An arginine on a loop of the target, an IS110 family transposase from Actinomycetes, is the most distinctive residue of this site, with acidic side chains of the binder gathered around it. The binder is a 116-residue nanobody, numbered sequentially along its chain. All structures and outcomes here are computed, so a prediction rather than an experiment decides each verdict.

Target sequence: MTSMTVGPTEQVVSRQIIIGVDTHKYAHVAVALDHLGARIAAQHVAANREGYAQLEAWAASLAGNGRVLAYGVEGTGSYGVGLASFLRRAGHRVIEVNRGDRRSRRSNGKSDTLDAEAAARAVLGIARRSRSQPTGPLR

Starting nanobody: QVQLVESGGGLVRTGGSLRLSCAASGSSVSFDQVKWYRQAPGLQREWIATIEDDGETYYASSVEGRFTGSRENEETVYLYLNNLEPEDTAVYYCEVLVLSLLNVYWGQGTQVTVSS

The two are predicted to dock like this:
């Protein structure tokens, strides 16, 4: 399959990444981490189907030929339900992450970005805890 | 090393059925998510099914209602292909997410050929 891009295709990006999402009634904020925990980027999207598609495409572009390993989404039974459903139906791994203390949260983009980052780090925490129980050749 | 073995492909007539499998060999790992893809000649690789660790499944519209995924155990999943049509002819691949290793793994693929 030949590339459809006319300009030079950027060097092929290949990253394993985790996306954390802080969800709100009308908008969602996402942060991408690499698998080592380094923050790559952040994105804001509308809480609607068009915004979900934009978030999916944004995450895919950051991973390039690598993979989005998982999305950590807050509120999969509330404000995040539409996004979680969209992502799962598109074949993405969605992990529900616990809500933080909302009383201390400021309603500005900076606070939402920090909450999104925390959601991504929660996914990393889950993966790291799984590795603390050796199996097979690690004995 | 995680090694995946896909099997179950073959030649079938239109309307036939096949069961594909994706299983780990060697080291024991938990499959956090298994996705099935297929690639027909001259086309891009197409996602067709996802099987989650809790058994929930999701399908592309092109196969929904005809294909069914299931999890046998933590290291083996199946994809049942029913009411096959010539357009389903492709190499079928599984991709396995192993979160404890922060990586995905692919099988080598299994050929499905559907004749008229």
């Amino acid at each position: 399959m030949t590339s459809m891009t006319v300009g030079p295709t950027e060097q092929v990006v290949s990253r394993q990444i985790i996306i954390g999402v802080d969800t709100h009634k009308y908008a969602h904020v996402a942060v991408a981490l690499d698998h080592l925990g380094a923050r790559i980027a952040a994105q804001h999207v509308a809480a609607n189907r068009e915004g979900y598609a934009q978030l999916e495409a944004w995450a895919a572009s950051l991973a390039g030929n690598g993979r989005v390993l998982a999305y950590g989404v807050e509120g999969t039974g509330s404000y995040g339900v539409g996004l979680a459903s969209f992502l799962r139906r598109a074949g993405h791994r969605v992990i529900e992450v616990n809500r933080g203390d909302r009383r201390s949260r400021r309603s500005n983009g900076k606070s939402d970005t920090l909450d999104a980052e925390a959601a991504a780090r929660a996914v990393l925490g889950i993966a790291r805890r799984s590795r603390s129980q050796p199996t097979g050749p690690l004995r | 090393q995680v090694q995946l073995v896909e099997s179950g492909g073959g030649l079938v007539r239109t309307g036939g059925s096949l069961r594909l499998s994706c299983a780990a060999s060697g080291s024991s790992v938990s499959f956090d998510q298994v996705k099935w893809y297929r690639q027909a000649p001259g086309l891009q690789r197409e996602w067709i099914a996802t099987i989650e660790d809790d058994g929930e499944t999701y399908y592309a519209s092109s196969v929904e209602g005809r294909f069914t995924g299931s999890r046998e155990n933590e290291e083996t999943v199946y994809l049942y292909l029913n009411n096959l049509e010539p357009e389903d002819t492709a190499v079928y691949y599984c991709e396995v997410l192993v979160l404890s290793l922060l990586n995905v793994y692919w099988g080598q693929g299994t050929q499905v050929t559907v004749s008229s």

The arginine is target R93, which initially meets binder D32 and Q33 in CDR1, E52 and D53 in CDR2, and L97 in CDR3. CDR3 also reaches target R67 and a largely nonpolar patch around L69, L124 and A127. Each mutant is compared with the parent sequence, the best design up to that point.

## Mutant 1: positions 58 and 102

After Y58->D and L102->I, the predicted interface is plausibly far less stable. In the parent sequence, binder Y58 in CDR2 lies against target R88 and R89, and L102 in CDR3 nestles among target H35, L69, L124 and A127. Aspartate gives up the ring and isoleucine moves the branch toward the backbone, but the mutant has no reliable pose to show which matters.

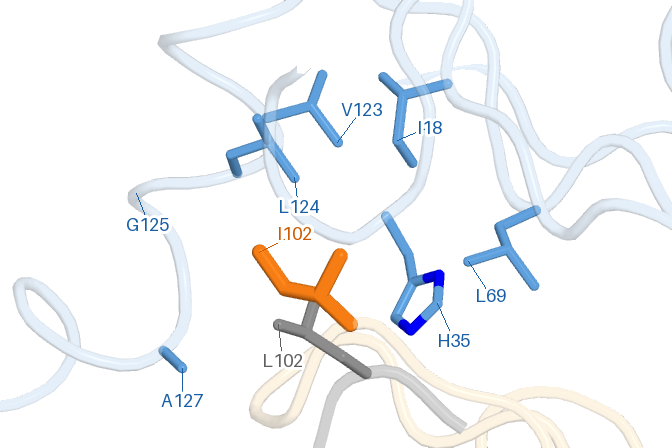
L102->I near target H35, L69, L124 and A127, with the old side chain gray, the new one orange and target residues blue. Each close-up shows one of several predicted models, with close polar atoms joined by dashes; the text follows the consensus of the predictions, so the two can differ.

## Mutant 2: positions 33, 59, 97 and 99

The computed verdict on Q33->H, Y59->W, L97->Y and L99->P is strongly detrimental. Binder Q33 originally hydrogen-bonds to the target G91 backbone and L97 rests on target L69 and R93, while Y59 and L99 only graze the target. Tyrosine may crowd its neighbors and proline may distort CDR3, though no dependable complex emerges to check this.

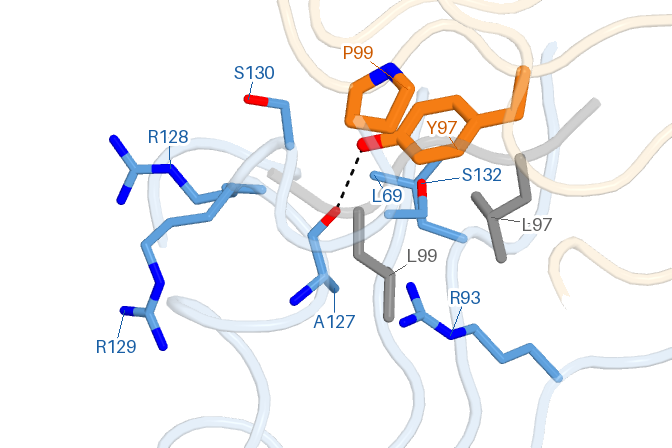
L97->Y and L99->P near target L69, R93 and A127.

## Mutant 3: positions 50, 53, 97 and 102

With T50->I, D53->T, L97->I and L102->M, the nanobody may well bind less tightly than the parent sequence in the model. Binder T53 offers target R93 a hydrogen bond in place of a salt bridge, and I97 keeps target L69 but loses R93. M102 trades target A127 for I18, and I50 settles on target G91. The pose shifts, and a weaker hold on R93 is one possible cost, although binder D32 gains a salt bridge to it.

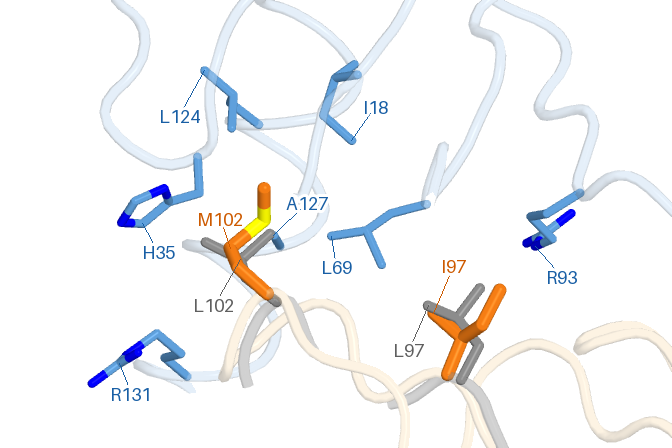
L102->M and L97->I with target I18, L69, R93 and A127.

## Mutant 4: positions 35, 52, 58 and 102

The modelled interface after K35->L, E52->M, Y58->V and L102->M is plausibly much less stable. Binder L35 cannot make the lysine's hydrogen bond to target G91, V58 falls away from target R88 and R89, and M102 swaps target L69 for I18. In the shifted pose, binder positions 52 and 53 both lose their salt bridges to target R93. A new one from binder E95 apparently does not compensate.

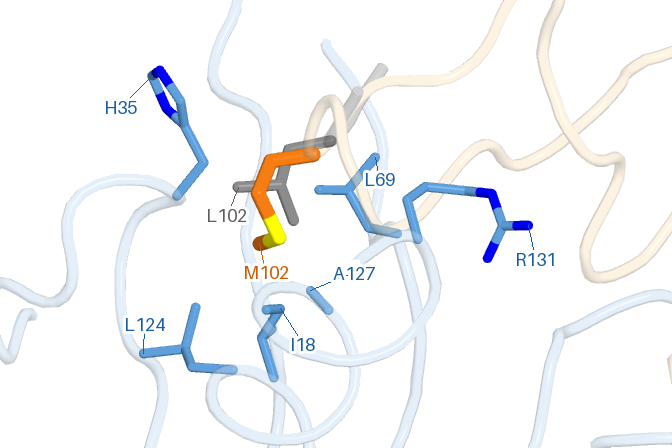
L102->M among target I18, H35, L69, L124 and A127.

## Mutant 5: positions 27, 53, 95 and 102

The combination of S27->R, D53->A, E95->V and L102->K is predicted to be very harmful. Binder S27 has no lasting contact, but D53 and E95 pair with target R93 and R67, respectively. The mutant removes both acids and puts a charge at a position facing the nonpolar patch. Added positive charge probably suits this arginine-rich site poorly, and no credible pose is found.

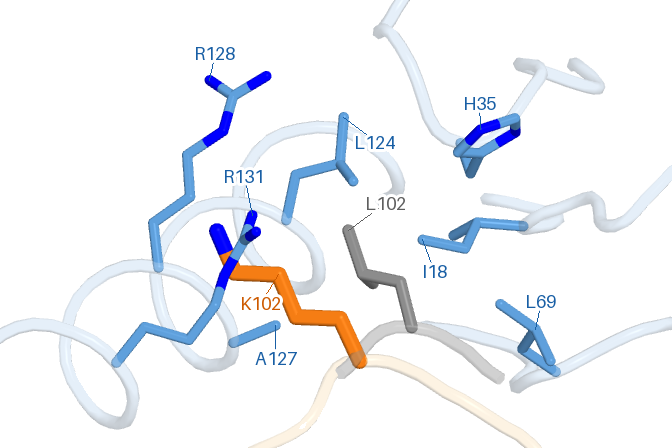
L102->K overlaid on the parent pose, near target H35, L69, L124 and A127.

## Mutant 6: positions 33 and 56

Carrying Q33->S and E56->D, the nanobody is expected to bind more weakly than the parent sequence. Binder S33 hydrogen-bonds to target R93 instead of G91, while position 56 stays out of contact. As the pose moves, binder E52 and D53 lose their salt bridges to R93, and binder K35 comes close to that like charge. These changes around the serine may explain the setback.

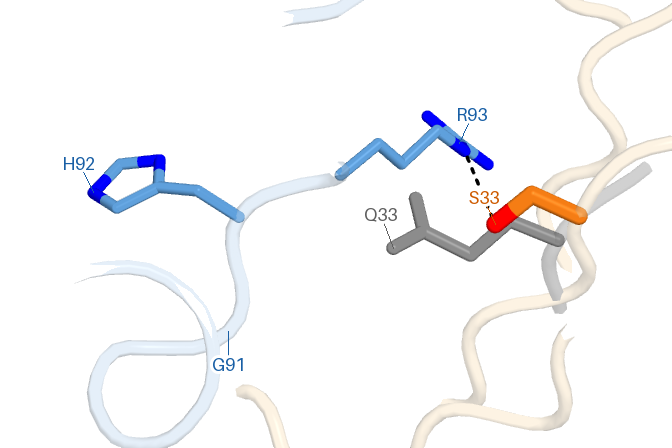
Q33->S beside target G91, H92 and R93.

## Mutant 7: positions 58 and 59

After Y58->I and Y59->S in CDR2, the computed interface is plausibly more stable. Binder I58 only brushes target R88, and S59 gives up a faint contact with target R89. The pose shifts so that binder D32 packs against target R93 and forms a salt bridge, while W47 leaves target A90 and G91 and E52 loses its bridge. The mutated residues gain no contacts, so the benefit may come from repositioning. Both mutations enter the parent sequence.

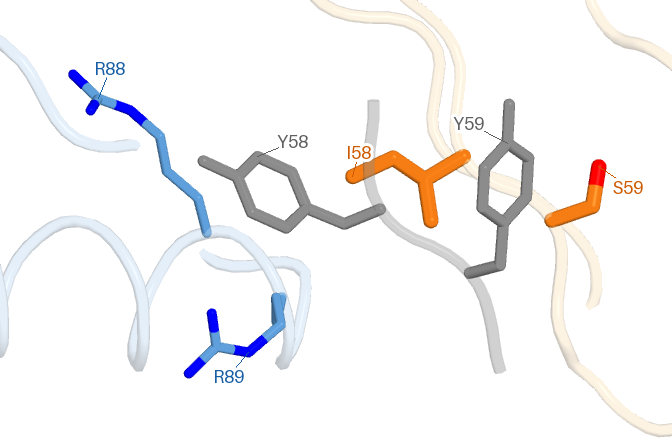
Y58->I and Y59->S beside target R88 and R89.

## Mutant 8: positions 33 and 58

The prediction for Q33->S with the reversion I58->Y is strongly unfavorable. Binder S33 exchanges the glutamine's hydrogen bonds to the target G91 and H92 backbone for bonds to R93. Y58 returns to target R88, and binder W47 packs along target R89 to G91. However, binder D32 and D53 both lose their salt bridges to R93 in the altered pose, which likely outweighs the recovered packing.

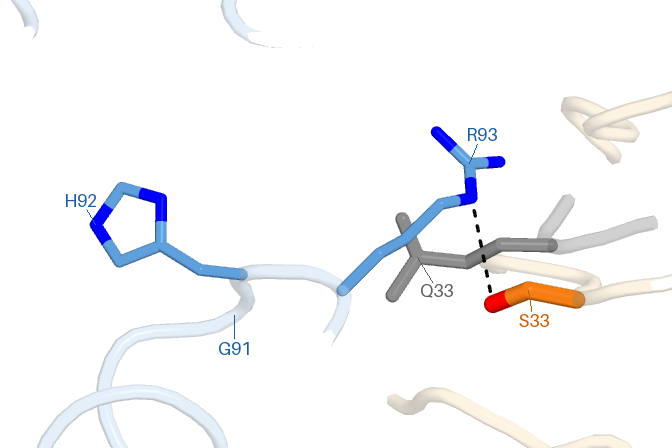
Q33->S with target G91, H92 and R93.

## Mutant 9: positions 32 and 95

With D32->Y and E95->Y, modelled binding may well be far weaker than for the parent sequence. Binder D32 and E95 form salt bridges with target R93 and R67, respectively. Tyrosine can stack on arginine but cannot balance its charge, a possible reason that the mutant finds no convincing pose.

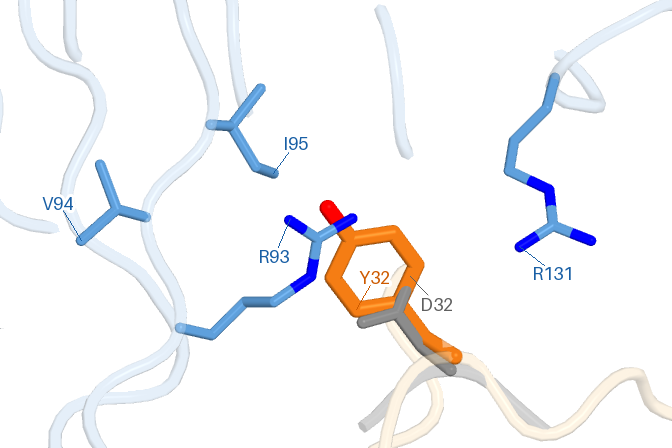
D32->Y overlaid on the parent pose, near target R93, I95 and R131.

## Mutant 10: positions 99 and 102

The predicted interface after L99->D and L102->D is plausibly much less stable. Binder L99 rests on target I95, and L102 on target H35, L124 and A127. No reliable pose remains. Although the site is rich in arginine, these positions face largely nonpolar surface, where a carboxylate would probably shed water without finding a partner.

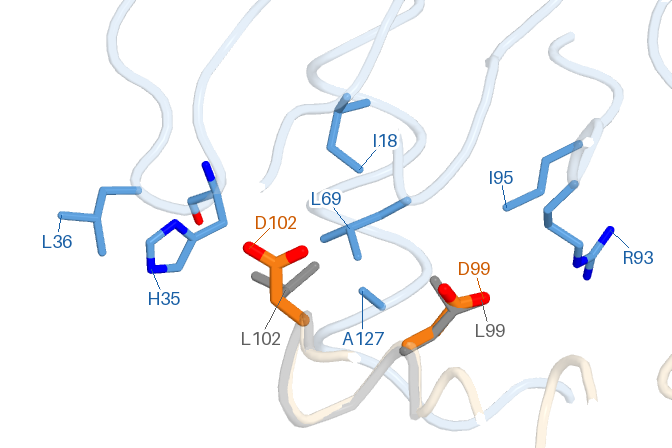
L102->D and L99->D overlaid on the parent pose, near target H35, L69, I95 and A127.

## Mutant 11: positions 33, 52, 58 and 98

The computed verdict on Q33->S, E52->Q, I58->Y and V98->I is beneficial. Binder S33 packs against target R93, and Q52 turns a marginal contact into a hydrogen bond with the target H92 backbone. Y58 covers target R88 and R89, while position 98 stays clear of the target. In the shifted pose, binder W47 regains target A90 and G91, T50 takes over from K35 in bonding to G91, and D32 and D53 keep their salt bridges.

Only E52->Q and V98->I separate this design from mutant 8, so one or both account for the turnaround. Glutamine is the likelier candidate, since its amide can donate a hydrogen bond that glutamate cannot. All four mutations are carried forward.

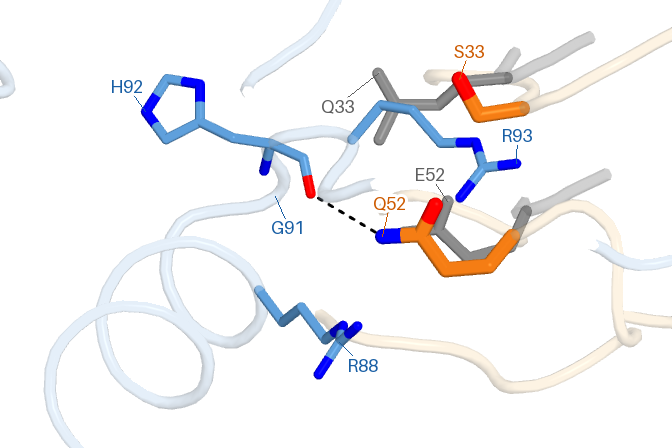
Q33->S and E52->Q with target R88, G91, H92 and R93.

## Mutant 12: positions 33 and 97

With S33->R and L97->R, the nanobody is predicted to bind far less tightly than the parent sequence. Binder S33 and L97 both lie against target R93, and L97 also touches target L69. Arginines here would plausibly crowd and repel R93, though the mutant yields no trustworthy pose.

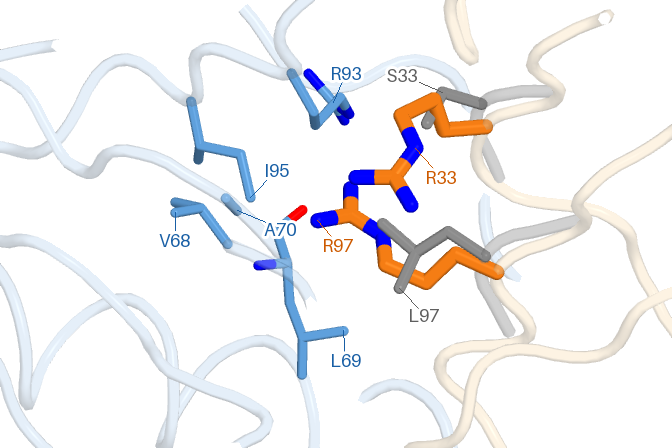
L97->R and S33->R overlaid on the parent pose, near target L69 and R93.

## Mutant 13: positions 32 and 95

After D32->E and E95->D, the modelled interface is plausibly less stable. Both binder acids keep their salt bridges, to target R93 and R67, but stop packing against those arginines. The pose shifts, binder S33 and D53 lose their packing on R93, N103 loses its hydrogen bond to target Q16, and binder R45 nears the like-charged R67. Side-chain length seems to matter as well as charge.

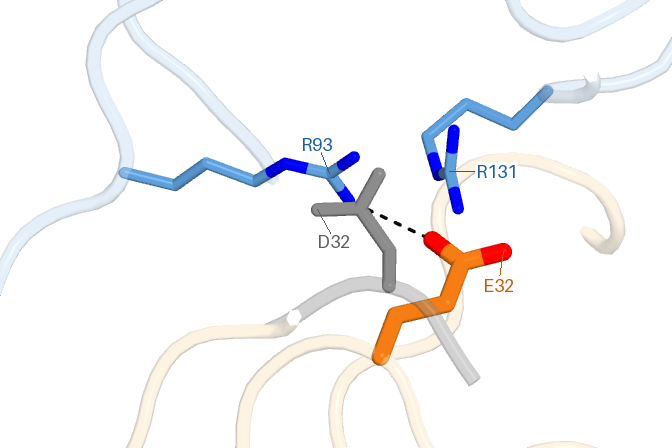
D32->E beside target R93 and R131.

## Mutant 14: positions 32, 53, 102 and 104

Together, D32->K, D53->W, L102->Y and V104->L are computed to be highly detrimental. Both binder aspartates that pair with target R93 disappear, one replaced by a positive charge. Larger residues also replace L102 against target L124 and A127, and V104 against target R67. Repulsion and crowding are both possible, and without a credible pose they cannot be separated.

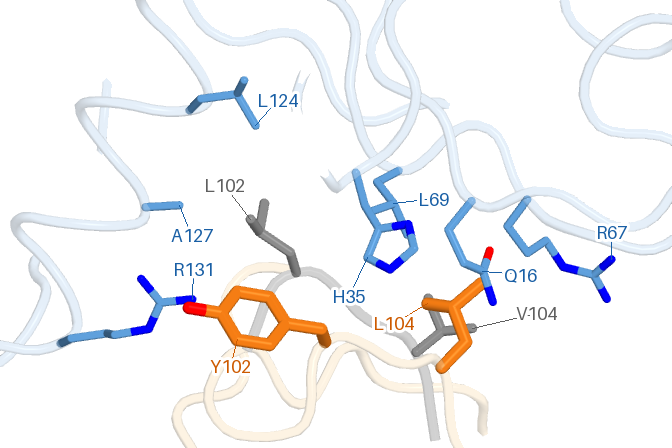
L102->Y and V104->L overlaid on the parent pose, near target R67, L124 and A127.

## Mutant 15: positions 54, 58, 97 and 104

With D54->G, Y58->L, L97->I and V104->T, predicted binding may well be much weaker than for the parent sequence. Binder position 54 remains out of contact, L58 touches target A90 instead of R88 and R89, and I97 again loses target R93. T104 stays on target R67 and adds a hydrogen bond to target Q16. Binder D32 and S33 also stop packing on R93 as the pose moves, and this thinner cover may outweigh the new bond.

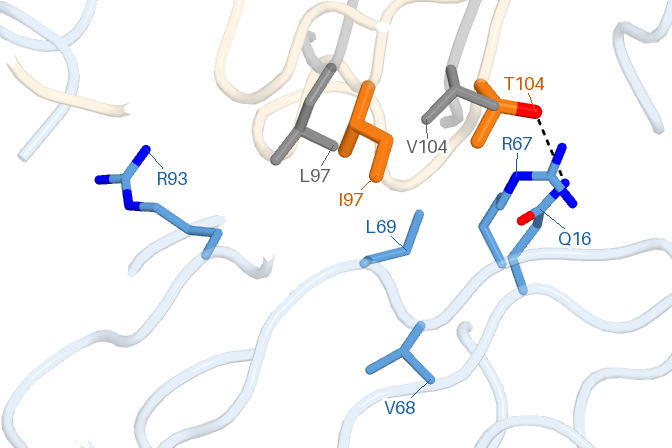
V104->T and L97->I with target Q16, R67, L69 and R93.

## Mutant 16: positions 50, 59, 97 and 100

The computed interface after T50->I, S59->T, L97->I and S100->D is plausibly far less stable. Binder I50 still touches target G91 but lacks the hydroxyl that bonds to its backbone. I97 and S33 both lose target R93, and T59 makes no lasting contact. D100 keeps the serine's contacts with target S130 and R131 without adding a salt bridge. The losses at G91 and R93 may contribute, though they hardly explain so large a drop.

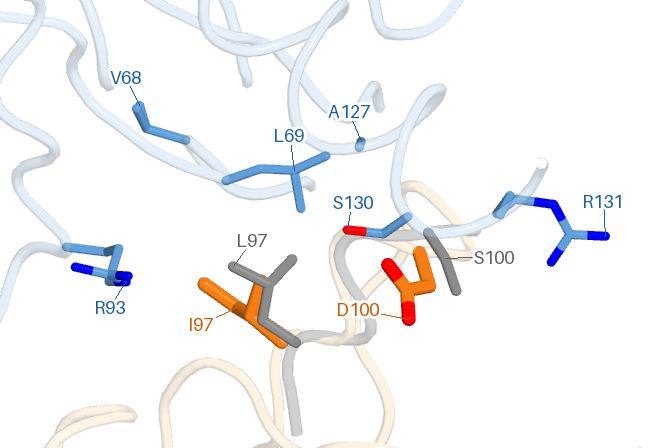
S100->D and L97->I with target L69, R93, S130 and R131.

## What the target wants

The best design is mutant 11, which differs from the start by Q33->S, E52->Q, Y59->S and V98->I. It ranks far above the starting nanobody, and its interface is predicted with confidence.

Final nanobody: QVQLVESGGGLVRTGGSLRLSCAASGSSVSFDSVKWYRQAPGLQREWIATIQDDGETYSASSVEGRFTGSRENEETVYLYLNNLEPEDTAVYYCEVLILSLLNVYWGQGTQVTVSS

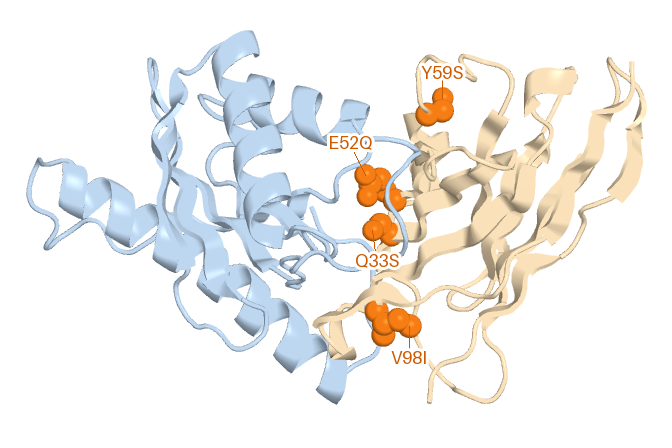
The whole final complex, with the target pale blue, the binder pale orange and side chains that differ from the start as orange spheres.

The predictions favor enclosing target R93 with binder aspartates at 32 and 53, alongside S33 and L97, and pairing target R67 with binder E95 and V104. The target backbone at G91 and H92 suits neutral hydrogen-bond donors, binder T50 and Q52. Binder W47 and Y58 cover target R88 to G91, although position 58 also accepts isoleucine in one setting, and S33 appears to depend on accompanying mutations.

In CDR3, the models favor leucines at 99 and 102 against the target helix around A127, with S100 contacting target S130 and R131 and N103 bonding to target Q16. They disfavor designs that add positive charge near R93, remove or resize the paired acids, charge the nonpolar contacts, or shorten the reach of L97 with isoleucine. Because every mutant combines mutations, these preferences are inferred from recurring patterns rather than isolated effects.